Engineer: Which surface of the target does the binder cover?

Analyst: The target is a TlpA family protein disulfide reductase from Campylobacterota. The binder, a nanobody, lies across a strand and neighbouring helices and reaches the loops beside them. Every structure and binding effect here is a computer prediction, not a measurement.

Engineer: The target sequence is MRKLLTTLMLLSLTFFAQAKEMALPQMSMTDITGKTYKVTGTEQGLHIEGLEGKVVFLEFFGHNCPPCLASIPHLIDLQKKHKDNLAIVSIEVQGFDNAQTAAFAREKGMNYIVISEEKAPELVNYIQQRAQWQGSIPFLVALDTKGDVQFVQAGMLPESSLEELIGQLSKPTQPEKSAKSAQPEKAEKAATPSK

The starting nanobody is QVQLQESGGGLVQAGGSLRLSCAASGSISSSDNVGWYRQAPGKEREFVATIVRRDIPLYADSVKGRFTISRDNAKNTVYLQMNSLKPEDTAVYYCAVKKMPFGPSGEIKEYWGQGTQVTVSS

Predicted structure:
């Protein structure tokens, strides 16, 4: 008598659990050279095909933005210095099309991934929503080697801070200590890696 | 939901020191970004120091070597030790906490204190 109703309730609970499985947004971006990257939103950041294992600086800039322009030489130097473990991804958001963005990048000697917003509109919108970004530039999203967002900043950081981020975010994440063993650090007795 | 209250501001002569404190009404976790920003009259608010995830301290060039940011998660408190103060450091100092649930089910949320005045006389 009640076995059929119990079975239907169990089946509907199973369907509800599966229906609550999170949908990860699938996006793309195409750089000024014509290379396309698949970008997937994750719970902690982004997965960017082809950039796995790198620190990523996702920057939003404009061609008529004095602090953005002042940052370009520093980004060029950082990308050159950290070519094996850093990918800078800069998205132009002041209305240049792809051809104008490419000409600008050539003029400035930008040696990293450069994208016109018209070639990444879904990603720009996604960052506006997740970071509550109002469109101010420059804007930085810093990802670690797992693609997890570690820092979000309106306005550019000094080069020394970007250098510190690259160095620290290139290291493996240490295991989180349990709440019960999270008393003041007694490094002598802990079996955790020393840092 | 997080309320922030700064204290420790005041008047100090150039070369002096101040320690700012920021008490939070809600829990601050090690994954939250916590920081100090400042605004001088007629200027935009600017970055001073932050502790990002993994306890990485970052500083503006103008304060590096003079200021030290720290936090005590057990007390829900963020500190800014300011040494070798200069008249150019005169500003309202704001504490900020950024909750970092980045992903499809969440968004970054920012919480700000009301600010504390720091005045450095020459």
């Amino acid at each position: 008598m009640r076995k059929l109703l119990t079975t239907l309730m169990l089946l509907s609970l199973t369907f509800f659990a599966q229906a609550k499985e999170m949908a990860l947004p699938q996006m793309s971006m195409t750089d000024i050279t014509g290379k396309t990257y698949k970008v997937t939103g994750t719970e902690q950041g982004l997965h960017i095909e082809g950039l796995e294992g790198k620190v990523v600086f996702l920057e939003f800039f404009g061609h008529n933005c004095p602090p953005c322009l002042a940052s370009i030489p520093h980004l060029i130097d950082l990308q050159k210095k950290h070519k094996d473990n850093l990918a800078i991804v800069s998205i132009e958001v002041q209305g240049f099309d792809n051809a104008q963005t490419a000409a600008f990048a050539r003029e400035k000697g930008m040696n990293y991934i450069v994208i016109s917003e018209e070639k990444a509109p879904e990603l720009v919108n996604y960052i506006q929503q997740r970071a509550q970004w109002q469109g101010s530039i420059p804007f930085l999203v810093a990802l670690d080697t797992k693609g997890d967002v570690q820092f979000v900043q309106a306005g550019m950081l000094p080069e020394s801070s970007l250098e510190e981020l690259i160095g620290q975010l290139s290291k493996p994440t240490q295991p989180e200590k349990s709440a019960k063993s999270a008393q003041p650090e007694k490094a002598e007795k802990a079996a955790t890696p020393s840092k | 939901q997080v309320q922030l209250q700064e204290s420790g501001g005041g008047l100090v002569q150039a070369g002096g020191s101040l320690r700012l404190s920021c008490a939070a009404s809600g829990s601050i976790s090690s994954s939250d970004n916590v920081g100090w920003y400042r605004q001088a009259p007629g200027k935009e608010r600017e970055f001073v120091a932050t502790i990002v995830r993994r306890d990485i301290p970052l500083y503006a060039d103008s304060v590096k070597g003079r200021f030290t940011i720290s936090r005590d998660n057990a007390k829900n408190t963020v500190y800014l030790q300011m040494n070798s103060l200069k008249p150019e450091d005169t500003a309202v100092y704001y504490c900020a906490v950024k909750k970092m649930p980045f992903g499809p089910s969440g968004e970054i949320k920012e919480y700000w204190g009301q600010g504390t005045q720091v005045t450095v006389s020459s």

Numbering is sequential along each chain, not an antibody scheme. How do they meet?

Analyst: The binder's CDR2 covers target F151 and the helix around L165. From CDR3, F102 sits among target L46, Y126, I127 and V149, while nearby backbone groups hydrogen-bond to target R130.

Engineer: What do N33Q and I108F do?

Analyst: Predicted binding is reduced, so the starting design remains the incumbent. In CDR1, the longer Q33 reaches target F151 and hydrogen-bonds to the V152 backbone. In CDR3, however, F108 loses the isoleucine's backbone bond with target R130 and its contact with V152, and binder F102 leaves L46 and Y126. The bulky ring may unseat the loop, though either mutation could be responsible.

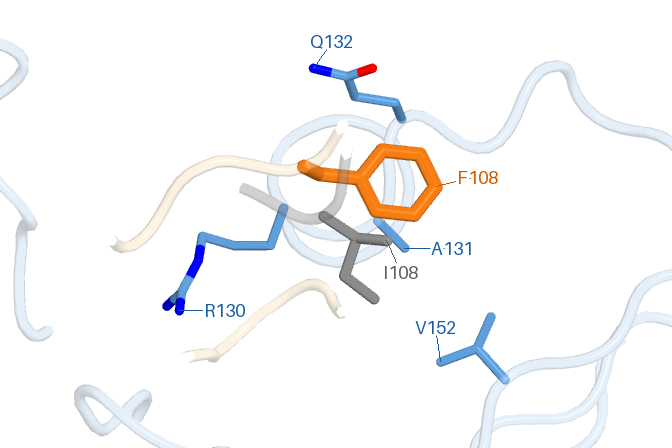
I108F near target R130, A131, Q132 and V152, with the old side chain gray, the new one orange and target residues blue. These views use one predicted model apiece and draw its polar contacts as dashes; some don't hold up in repeat predictions, and the text doesn't count them.

Engineer: How about K98R and S105N, both in CDR3?

Analyst: This mutant scores above the incumbent, and both mutations are kept. R98 only grazes target V152 and Q153, where lysine bonded to the V152 backbone, and N105 loses serine's contacts with target M22 and E43. The benefit may be indirect: binder N33 gains a hydrogen bond to the target's Q150 backbone, F102 reaches A131, and E107 forms a salt bridge with R130.

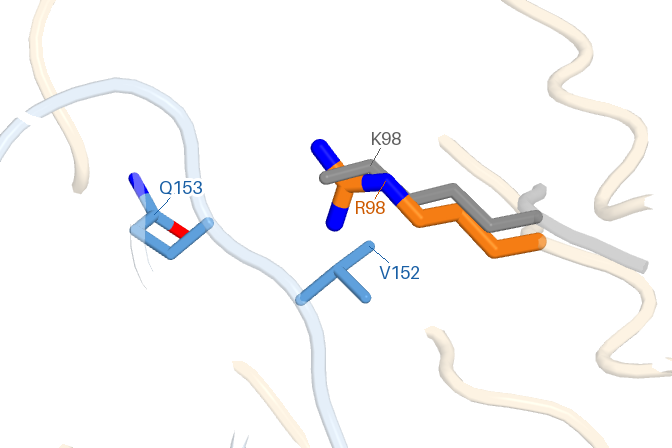
K98R beside target V152 and Q153.

Engineer: And R54K with G103T?

Analyst: Predicted binding is sharply reduced, with no reliable placement of the binder. In CDR2, R54 had a salt bridge to target D144 and hydrogen bonds to the Q168 and K171 backbones, a network lysine is less equipped to span. G103 bonded to target R130 through its backbone, and a branched threonine may distort that turn. The two effects cannot be separated.

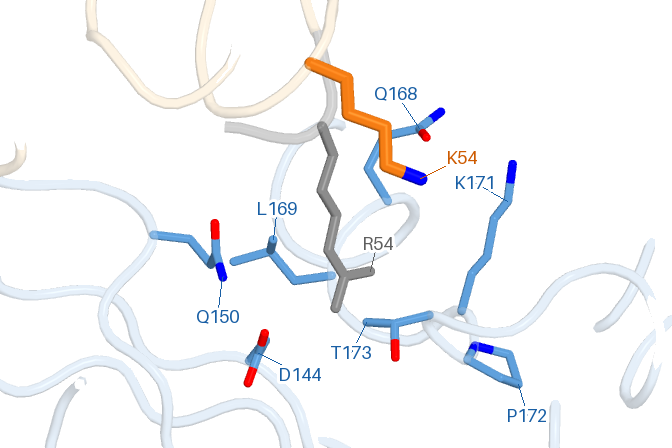
R54K among target D144, Q168, L169, K171 and T173.

Engineer: What happens with T50D and D55S in CDR2?

Analyst: The mutant falls far below the incumbent and yields no trustworthy complex. T50 rested against target F151, whereas D55 only brushed S181. Burying a carboxylate beside an aromatic ring is the likelier problem, but that is an inference.

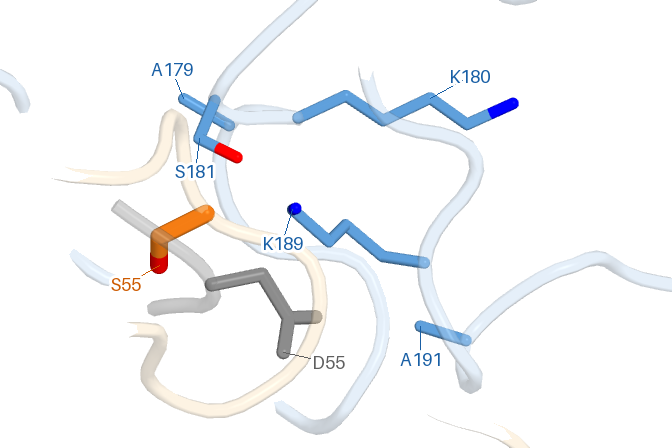
D55S overlaid on the earlier design's pose, near target K180, S181 and K189.

Engineer: Suppose CDR3 takes G103N and E110L.

Analyst: Predicted binding is greatly reduced, and the binder's position becomes uncertain. E110 had no lasting contact with the target, while G103 bonded to R130. Both glycine replacements have now fared badly, suggesting that the turn needs its flexibility or small size, although neither came alone.

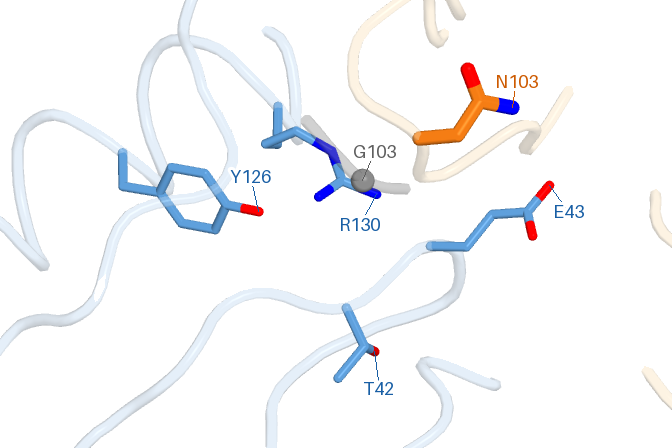
G103N near target T42, E43, Y126 and R130.

Engineer: What about P57L by itself?

Analyst: Predicted binding is improved, and this mutant becomes the incumbent. Proline and leucine at this CDR2 position both just skim target E164, so the contacts do not explain the gain. Removing proline's backbone constraint might help the loop settle.

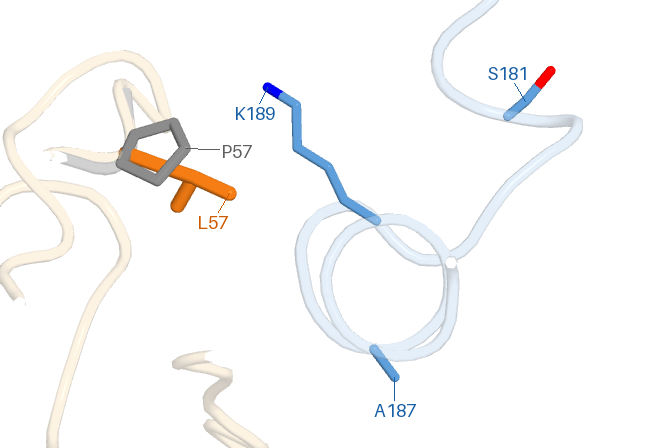
P57L with target S181, A187 and K189.

Engineer: How does R54K fare alongside D55T?

Analyst: It scores far below the incumbent. R54 lay against target Q150 and L169 and bonded to the Q168 and K171 backbones. K54 meets E185 instead, and neither residue at binder position 55 holds a contact. The binder moves, losing hydrogen bonds to the target's V149 and V152 backbones and the contact between its M100 and F151. Arginine looks important here, though R54K always has a companion mutation.

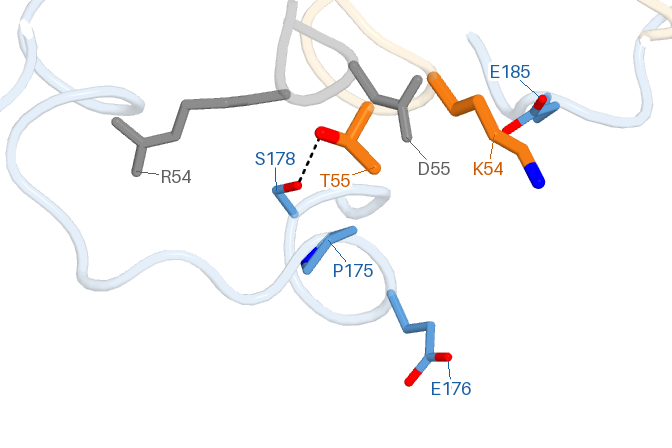
R54K and D55T near target P175, E176, S178 and E185, with the old binder overlaid on the new pose.

Engineer: What comes of P101A and P104V in CDR3?

Analyst: The pair improves predicted binding and is carried forward. P101 hardly met target R130, and A101 makes no stable contact. V104 retains proline's contacts with target P25, E43 and R130, and adds G41 and T42, including a backbone hydrogen bond with T42. Valine has the backbone NH that proline lacks, which may explain this. The binder repositions, giving up backbone bonds from F102 to target Q44 and G45 and from G106 to R130. Neither mutation can take sole credit.

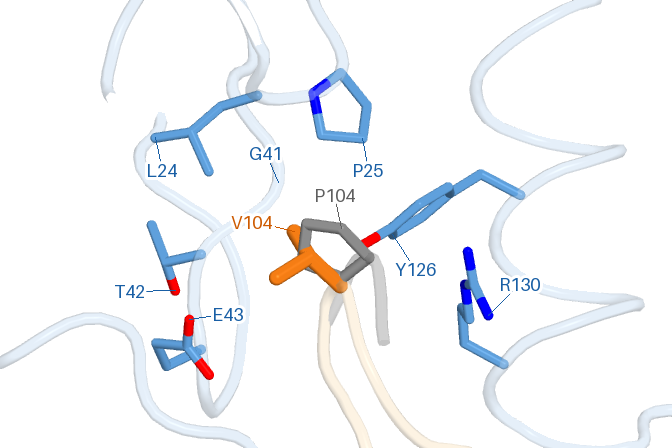
P104V beside target P25, G41, T42, E43 and R130.

Engineer: And reverting with R98K while adding E107P?

Analyst: Predicted binding is reduced. K98 recovers its bond to the target's V152 backbone, and binder K64 gains one to S160. P107 still lies against target R130 and Q132, but lacks glutamate's hydrogen bond to Q132, and binder V104 slips off G41. Those losses may outweigh the gains.

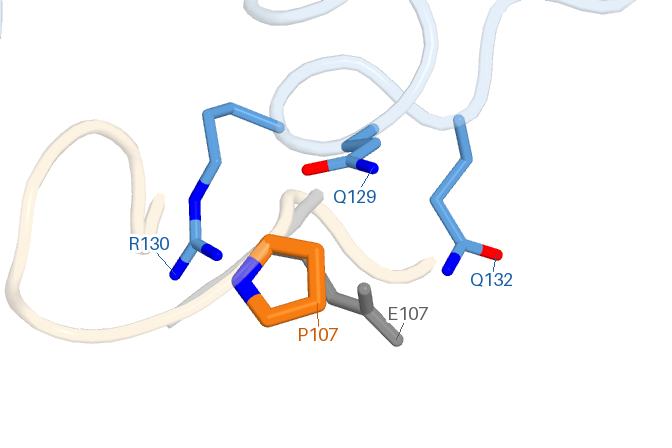
E107P near target Q129, R130 and Q132.

Engineer: What do I56L and F102S give?

Analyst: A mutant far below the incumbent. F102 filled a largely hydrophobic pocket formed by target G45, L46, Y126, I127, R130, A131 and V149, whereas serine merely brushes E43 and Q44. In CDR2, L56 trades target L169 for E164 and L165, which binder L58 loses as the nanobody shifts. The emptied pocket is probably the main cost.

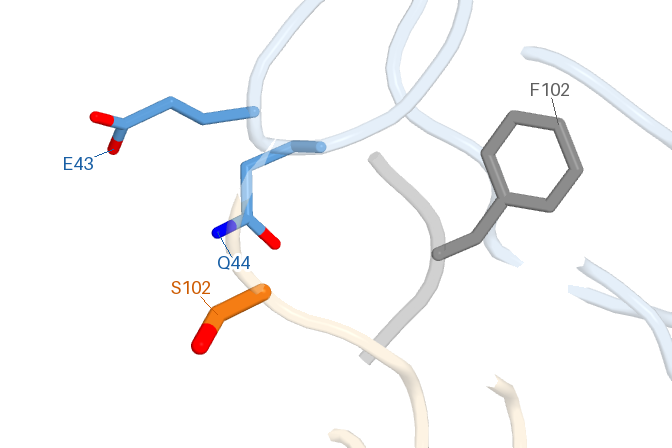
F102S near target E43 and Q44, with the old binder overlaid on the new pose.

Engineer: How does A101R do with E107P?

Analyst: It scores below the incumbent. Like alanine, R101 finds no consistent partner on the target, and P107 again lacks the bond to Q132. The binder moves, bringing its M100 to target V149 but separating R53 from Q150 and V104 from G41.

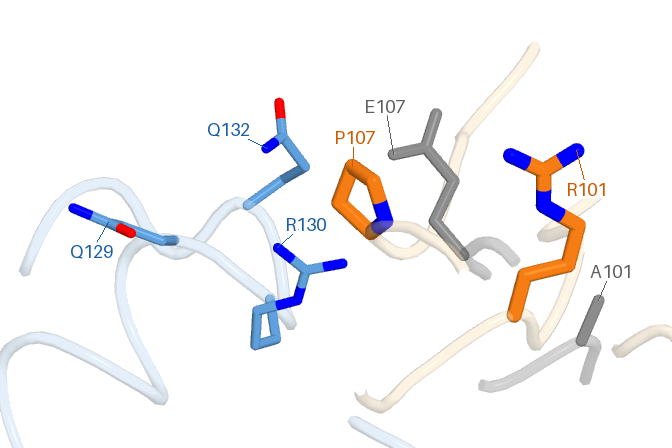
A101R and E107P with target Q129, R130 and Q132.

Engineer: What does F102N do alone?

Analyst: Predicted binding is drastically reduced, and no dependable binding mode emerges. This isolates the phenylalanine's importance. A small polar amide is presumably a poor substitute for a ring buried against target L46, Y126, I127 and V149.

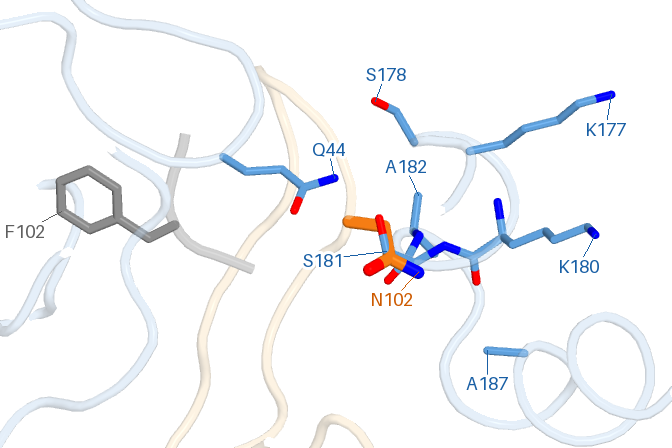
F102N overlaid on the earlier design's pose, with target Q44, K177 and S178.

Engineer: Then what about F102L with E107L?

Analyst: That mutant lands far below the incumbent. L102 keeps target R130, A131 and V149 and makes a backbone bond with G45, but misses L46, Y126 and I127. L107 retains R130 and loses Q132. Hydrophobicity alone seems insufficient for the pocket, although E107L may share the blame.

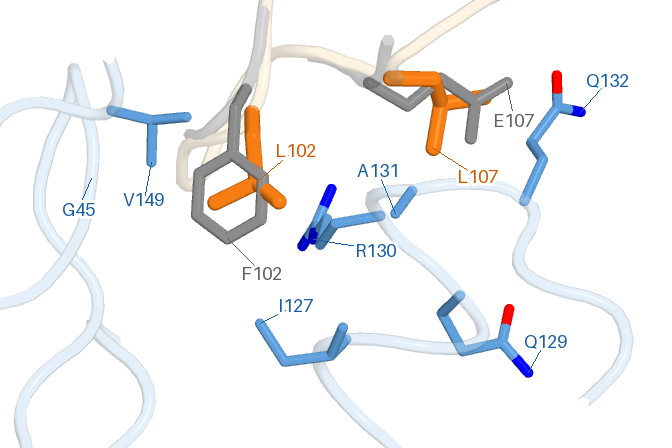
F102L and E107L among target G45, I127, R130, A131, Q132 and V149.

Engineer: And E107P on its own?

Analyst: Predicted binding is strongly reduced. Proline stays against target R130 and Q132 without the Q132 hydrogen bond. The binder shifts and its V104 leaves G41, despite new bonds from S30 to target E176 and from G106 to R130. Every E107P mutant loses the Q132 bond and the G41 contact, suggesting that proline removes a polar partner and bends the loop. The contacts do not show why the paired versions suffer less.

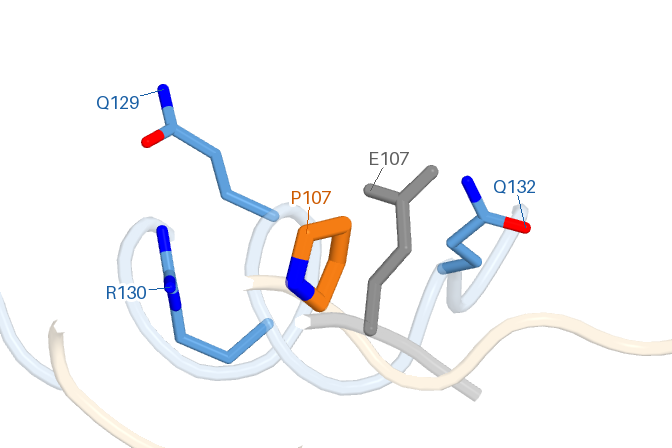
E107P beside target Q129, R130 and Q132.

Engineer: What does R53T change in CDR2?

Analyst: Predicted binding is essentially unchanged, so the incumbent stays. Threonine keeps arginine's contact with target Q150 and adds a hydrogen bond to it, while binder N33 reaches F151 and M100 reaches V149. A long, charged side chain appears unnecessary here.

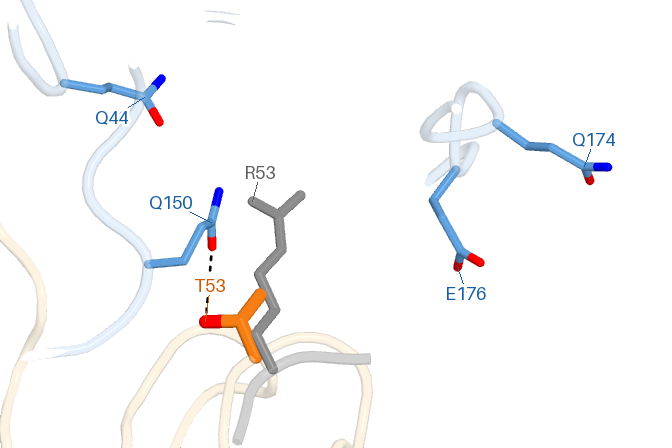
R53T near target Q44, Q150, Q174 and E176.

Engineer: Which design comes out best?

Analyst: The one carrying P57L, K98R, P101A, P104V and S105N. It scores far above the start, with a confidently predicted interface.

Its sequence is QVQLQESGGGLVQAGGSLRLSCAASGSISSSDNVGWYRQAPGKEREFVATIVRRDILLYADSVKGRFTISRDNAKNTVYLQMNSLKPEDTAVYYCAVRKMAFGVNGEIKEYWGQGTQVTVSS

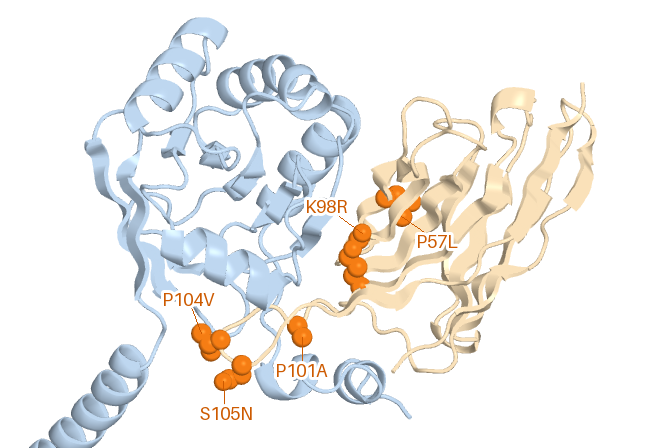
The final complex, with the target pale blue, the binder pale orange and side chains that differ from the start as orange spheres.

Engineer: So what does this target want from a binder?

Analyst: The predictions most clearly favor phenylalanine at binder position 102, filling the pocket around target L46, Y126, I127 and V149, and glutamate at 107, beside target R130 and Q132. Paired mutations also point to glycine at 103, valine at 104 against the target's G41 to E43 loop, and isoleucine at 108 preserving a backbone bond with R130.

In CDR2, they favor leucine over proline at 57, and probably arginine at 54 for bonding to the target's backbone near K171. Uncharged binder residues T50, V52 and L58, together with M100 from CDR3, cover target F151, while position 53 accepts arginine or threonine. The changes to avoid are a smaller or polar residue at 102, proline at 107 and, less certainly, any side chain at 103 or a negative charge against target F151.